# Shaping a nanobody against a Leucobacter regulator

The target is a helix-turn-helix transcriptional regulator from Leucobacter.

Target sequence: MTKTKSVAAIEIGRRIREARQKLGISREDLSELSEMETTSIGRIERGESSPAVQSIVRLAFALETDPGQFISGITPDAYAPPSHQLKVRDLIRQRREQFGNGG

Starting nanobody, numbered sequentially along the chain: QVQLVESGGGLVQAGGSLRLSCAASGSRRVFRIMGWYRQAPGKERELVAAITLGGITNYADSVKGRFTISRDNAKNTVYLQMNSLKPEDTAVYYCNFGRRGLGWGPDSPDSYWGKGTPVTVSS

Folding the sequences together gives this model.
């Protein structure tokens, strides 16, 4: 399974980790409170998976936080898939080999 | 197997202050609710203050403005700062920790009680 870290997943995970750390509890504590696996919480916090809405609700309740706080201000373009295969830099490199670097 | 240990009680003159502490020992557990109750001789045990994991507090009317509850989640410890003490505050103070309830009562099946620490406020 390909893991793709979106800007959104990274920011949501950062906010969840911050809320947990503010309470002074471990991931194991949050696992018990949310009834989610510790490994799943870890992946969410690191932005390695996008939490389902149910996961966001469970985590928010466990952390005594409004679930909207975890997604506030995130726009749809934060989920745009990264394309490292067809990058502008590769096209610019090809042009540089023919004509030199151009903007 | 979870044991709650209170400390900080004793004898104090009216107008004085005491700070109670209660820490959980034994198996590590996270507690959603921590609180303090008290029981004066011949009276029923009553809620004094309670605090949730995230810091939402509830106080008995008789102690509002004089007592402050706080908790340290990493240490599984609850505190009660008692200021402007009155002879009417004389009681045995008990801590109570609840694992999964959102309630403020002593009868939760997932709750644990300390042995109590006596507080005497002399006039």
């Amino acid at each position: 399974m390909t893991k793709t870290k979106s800007v959104a997943a990274i920011e949501i995970g950062r906010r969840i980790r911050e809320a947990r750390q503010k309470l002074g509890i471990s991931r194991e504590d949050l696992s018990e409170l949310s009834e989610m696996e510790t490994t799943s919480i870890g992946r969410i916090e690191r932005g390695e998976s996008s939490p389902a809405v149910q996961s966001i609700v469970r985590l928010a309740f466990a952390l005594e936080t409004d679930p909207g706080q975890f997604i506030s201000g995130i726009t749809p373009d934060a989920y745009a898939p990264p394309s490292h295969q067809l990058k502008v830099r590769d096209l610019i490199r090809q042009r540089r080999e023919q004509f030199g670097n151009g903007g | 197997q979870v044991q709650l240990v209170e400390s900080g009680g004793g004898l104090v003159q009216a107008g004085g202050s005491l700070r109670l502490s209660c820490a959980a020992s034994g198996s590590r557990r996270v507690f959603r609710i921590m609180g303090w109750y008290r029981q004066a001789p011949g009276k029923e045990r009553e809620l004094v203050a309670a605090i949730t994991l995230g810091g939402i507090t509830n106080y008995a009317d008789s102690v509002k403005g004089r007592f402050t509850i706080s908790r340290d989640n990493a240490k599984n410890t609850v505190y009660l700062q008692m200021n402007s003490l009155k002879p009417e505050d004389t009681a045995v103070y008990y801590c109570n920790f609840g694992r999964r309830g959102l309630g403020w009562g002593p009868d939760s099946p997932d709750s644990y009680w300390g042995k109590g620490t006596p507080v005497t406020v002399s006039s």

All structures and binding effects here are computed rather than measured, and reflect how a structure prediction model judges the interface.

## CDR2 and the neighboring loops

Problem 1. What do the binder's CDR2 swaps T52→R and L53→V do?

Solution. They are predicted to boost binding, and this design becomes the parent, the running best on which later rounds build. R52 replaces a hydrogen bond to target E64 with packing and a salt bridge, plausibly suiting that acidic side chain. V53 leaves target L23 and I25 and trades a backbone hydrogen bond to E64 for packing. Binder framework residues N73 and A74 gain contacts with target I25 and G24, while binder R32 loses target F61.

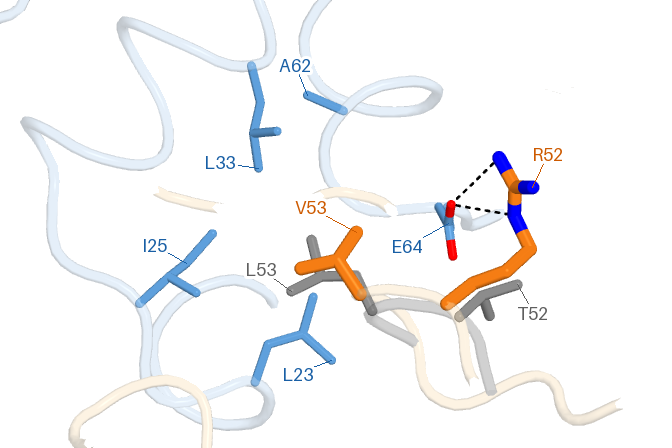
T52→R and L53→V, with old side chains gray, new ones orange, and target residues including L23, I25 and E64 blue. Dashes in these pictures mark polar contacts in a single prediction; the discussion ignores those that don't recur across predictions.

Problem 2. How do R52→H and, in CDR3, R99→K fare?

Solution. The predicted effect is negative, so the parent stays. H52 hydrogen-bonds to target E64 and K99 only grazes target E32. Both lose their salt bridges, which a new bridge from binder R32 to target E64 apparently cannot offset.

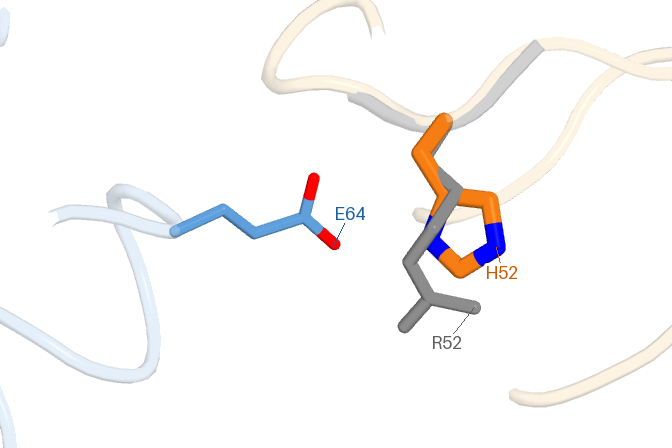
R52→H beside target E64.

Problem 3. What follows from V30→R in CDR1 with G54→K in CDR2?

Solution. The variant is predicted to bind far more weakly and is dropped. In the parent, V30 rests against target D29, E32 and L33, and the G54 backbone hydrogen-bonds to target E64. Long, charged replacements may crowd these sites, but the variant cannot be placed reliably.

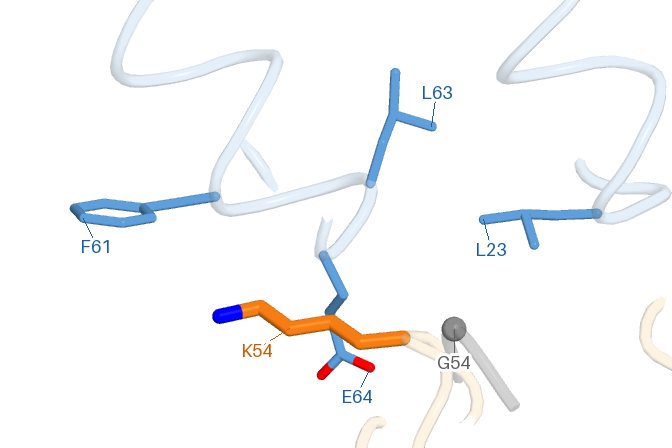
G54→K laid onto the parent's pose, near target L23, F61, L63 and E64.

Problem 4. What if V30→R comes with R99→G?

Solution. This pair is predicted to impair binding severely, and the parent stands. The valine near target L33 and the arginine bridging to target E32 both go, and no dependable pose emerges. Arginine at 30, shared with the previous round, is a suspect but is never tested alone.

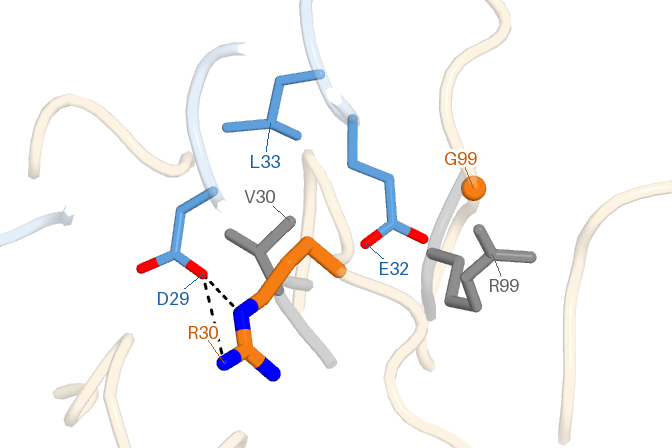
V30→R and R99→G with target D29, E32 and L33.

Problem 5. How does the parent respond to V53→Y and R99→N?

Solution. The predicted effect is strongly negative, so neither is kept. Tyrosine may be too bulky where valine meets target E64, and neutral asparagine cannot form a salt bridge with target E32. With the pose uncertain, these remain inferences.

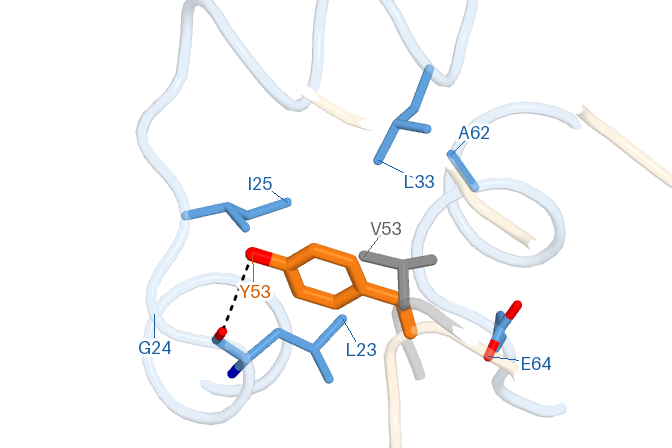
V53→Y among target L23, I25, L33 and E64.

## CDR1 and CDR3

Problem 6. What comes of R28→N and V30→Y in CDR1?

Solution. They are predicted to diminish binding sharply and are discarded. Asparagine lacks the charge that pairs R28 with target D29, and a tyrosine ring may overfill valine's place beside target L33. The new contacts cannot be assigned with confidence.

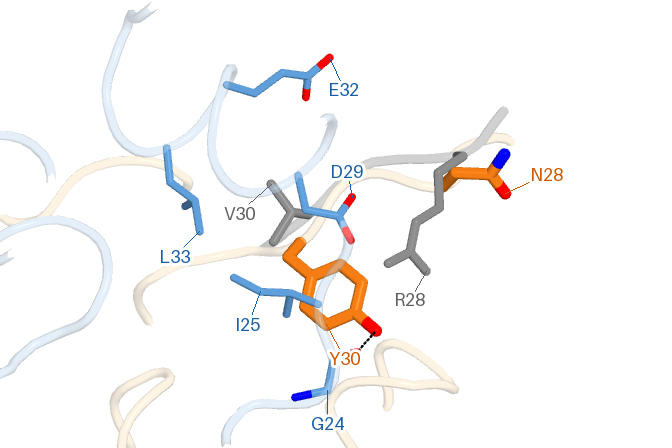
R28→N and V30→Y near target I25, D29, E32 and L33.

Problem 7. What do G98→N and L102→G do in CDR3?

Solution. The design is predicted to bind more tightly and becomes the parent. Neither position touches the target consistently before or after, as L102 has already lost its starting contact with target F61. The contacts do not explain this gain.

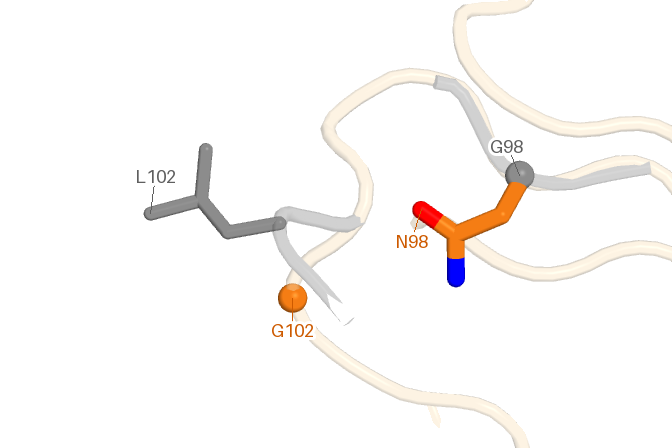
G98→N and L102→G, with the old binder laid onto the new pose and no target residue close enough to draw.

Problem 8. How about V30→I with G103→R in CDR3?

Solution. Predicted binding is essentially unchanged, and the parent is retained. Isoleucine meets target D29, E32 and L33 just as valine does, while position 103 makes no lasting target contact either way.

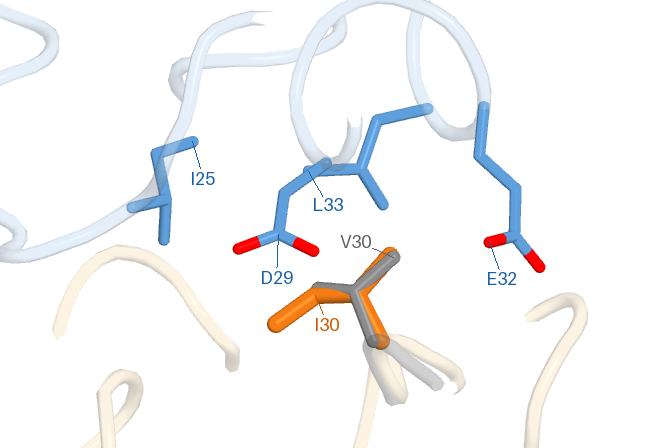
V30→I beside target I25, D29, E32 and L33.

## Around the target's acidic side chains

Problem 9. What happens with V53→K and G54→V?

Solution. Binding is predicted to be much weaker, so the parent stays. Its V53 now lies against target L33 and E64, with the G54 backbone bonded to the latter. The variant has no trustworthy pose; lysine may fit poorly, or the loop may need glycine's flexibility.

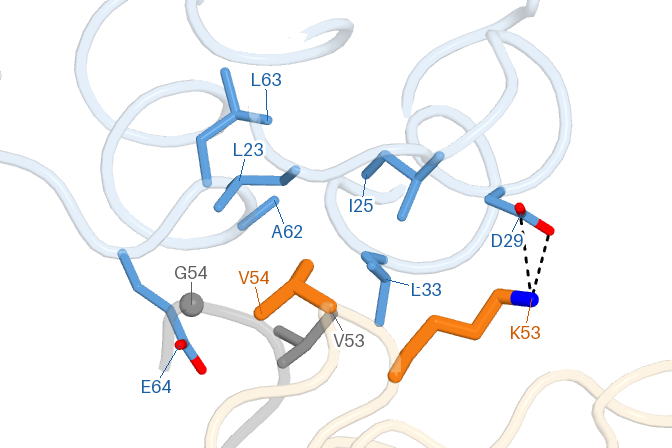
V53→K and G54→V near target L23, L33 and E64.

Problem 10. Where do R28→H and R52→T lead?

Solution. They are predicted to impair binding greatly and are set aside. H28 scarcely reaches target D29, and T52 offers target E64 only a hydrogen bond. Shorter, largely uncharged side chains lose both arginines' salt bridges, a likely cause.

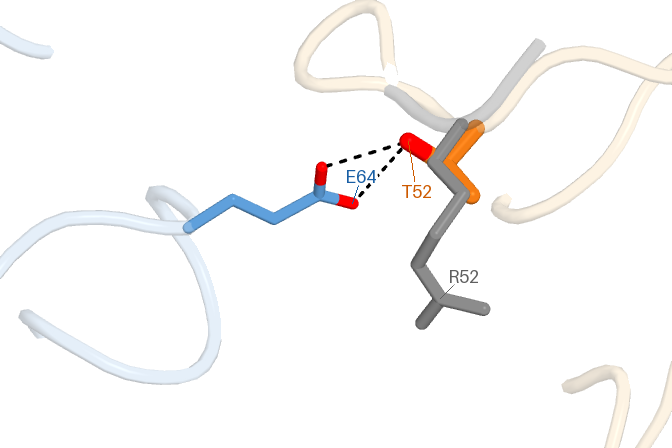
R52→T next to target E64.

Problem 11. What is the effect of R52→L with R99→I?

Solution. The predicted effect is heavily negative, leaving the parent in place. L52 still leans on target E64 but cannot pair with its charge, and I99 only brushes target E32. New backbone hydrogen bonds from binder V53 and G55 to target E64 seem insufficient compensation.

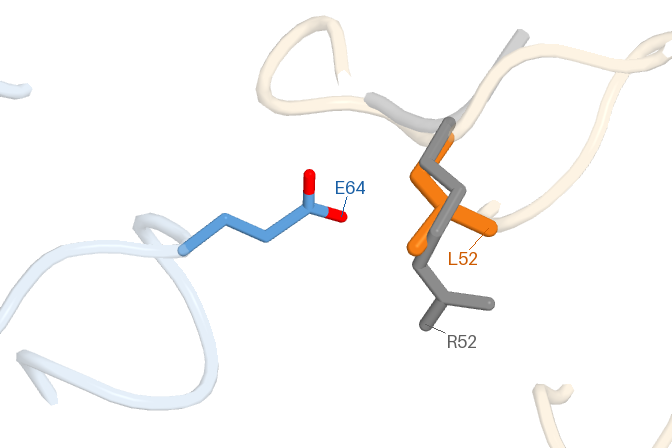
R52→L alongside target E64.

Problem 12. And V30→I with R99→L?

Solution. These swaps are predicted to improve binding, and both enter the parent. I30 keeps valine's contacts with target D29, E32 and L33. L99 gives up the salt bridge to target E32 and hardly touches it, but binder R29 in CDR1 now settles against that glutamate, perhaps standing in. The bridge from 99 thus looks dispensable here, though neither swap earns the credit alone.

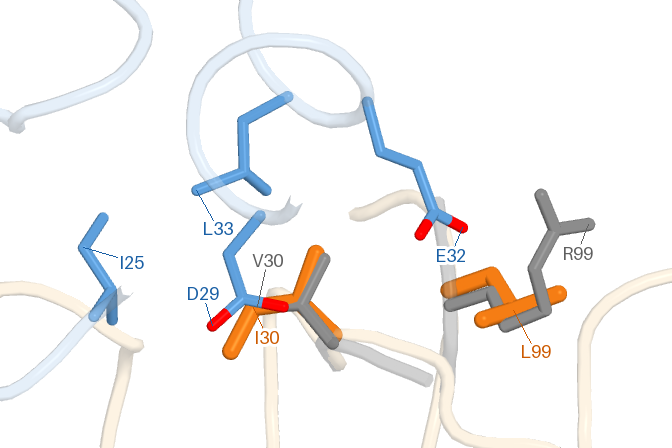
V30→I and R99→L with target I25, D29, E32 and L33.

## The CDR2 loop

Problem 13. What results from V53→N and G55→Y?

Solution. The variant is predicted to bind much more weakly and is not kept. Polar asparagine replaces the valine against target L33 and E64, and a large ring replaces a glycine that just skims target E64. Either could disturb the loop, but the pose is too uncertain to tell.

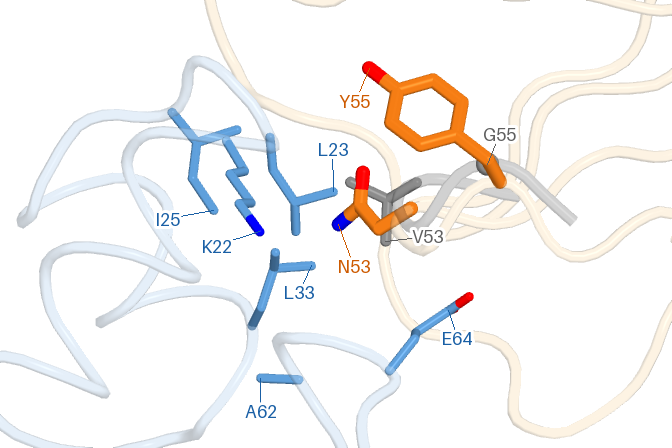
V53→N and G55→Y near target K22, L23, L33 and E64.

Problem 14. How do R52→N and L99→N compare with the parent?

Solution. They are predicted to diminish binding greatly, so the parent holds. N52 touches and hydrogen-bonds to target E64 without a salt bridge, while N99 only grazes target E32 and L33. Binder R29 loses its packing against target E32, and binder G54 its bond to target E64. Again, a hydrogen bond at 52 seems a poor substitute for charge.

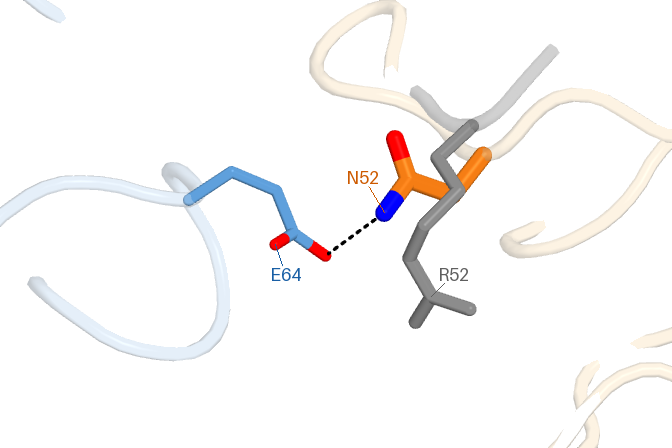
R52→N beside target E64.

Problem 15. What do R52→T and V53→L do together?

Solution. Their predicted effect is strongly negative, and they are dropped. L53 regains target L23 and its backbone bond to target E64, but T52 has only a hydrogen bond in place of the salt bridge, and binder R29 no longer rests on target E32. This reversal of the first round supports R52 and V53 as a pair.

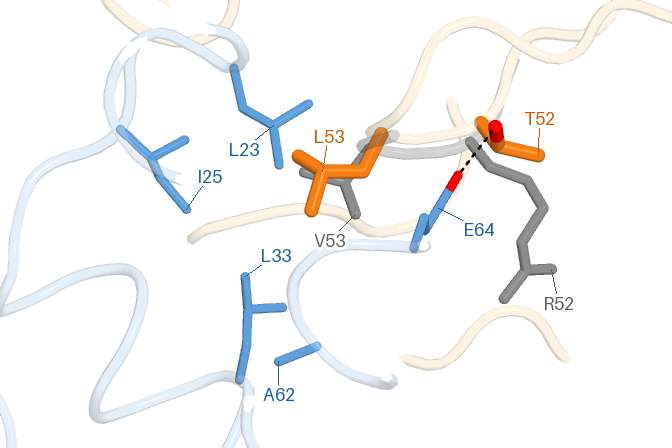
R52→T and V53→L among target L23, I25, L33 and E64.

## CDR1 and the CDR2 glycines

Problem 16. What follows from R29→F with G54→N?

Solution. The pair is predicted to impair binding severely, and the parent remains. Phenylalanine cannot keep the salt bridge that R29 makes with target E32, and asparagine may distort the backbone that bonds to target E64. No reliable pose is available to check either idea.

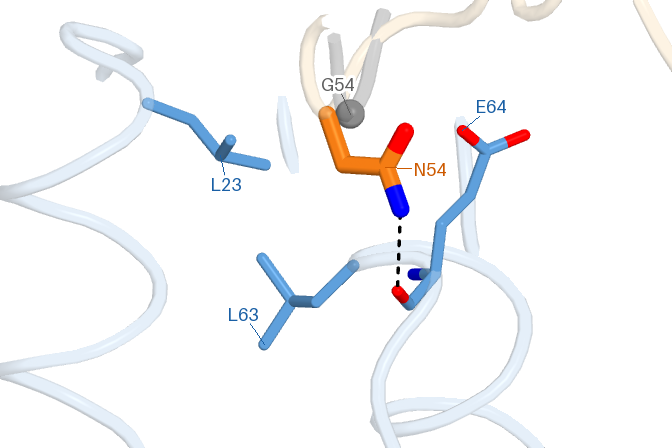
G54→N near target L23, L63 and E64.

Problem 17. How do I30→L and G55→L fare?

Solution. This design is predicted to bind far more weakly and is not adopted. L30 keeps target D29 and L33 but shifts from E32 to I25. L55 reaches target L23, and binder R29 loses its packing against target E32. Leucine's different branching at 30, or added bulk at 55, may shift the loops.

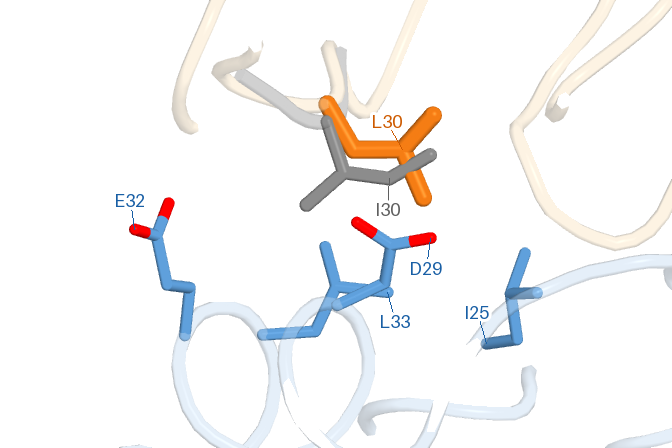
I30→L with target I25, D29, E32 and L33.

## The whole interface

The best design is the parent from round 12, carrying V30→I, T52→R, L53→V, G98→N, R99→L and L102→G. It is predicted to bind far more tightly than the start, with a confidently modelled interface.

Final sequence: QVQLVESGGGLVQAGGSLRLSCAASGSRRIFRIMGWYRQAPGKERELVAAIRVGGITNYADSVKGRFTISRDNAKNTVYLQMNSLKPEDTAVYYCNFNLRGGGWGPDSPDSYWGKGTPVTVSS

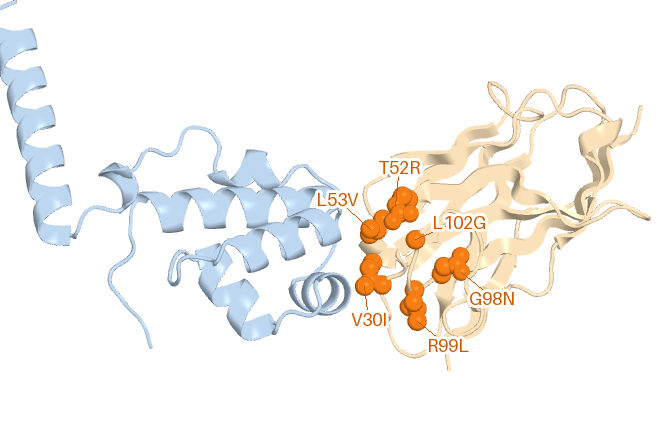
The final complex, with the target pale blue, the binder pale orange and side chains that differ from the start as orange spheres.

The predictions favor arginines facing the target's acidic residues: binder R28 with target D29, binder R29 with target E32, and binder R52 with target E64. Beside target L33 they favor compact, beta-branched hydrophobic side chains, isoleucine or valine at binder position 30 and valine at 53. Binder G54 bonds to target E64 through its backbone, while binder R32 and N73, never swapped, hydrogen-bond to the backbones of target L33 and L23.

Because every swap comes paired, preferences at single positions are inferences. The predictions argue against replacing R28, R29 or R52, putting large or polar residues at 30 or 53, and adding side chains to G54 or G55. Position 99 need not be charged, and N98 with G102 is favored for reasons the contacts leave open.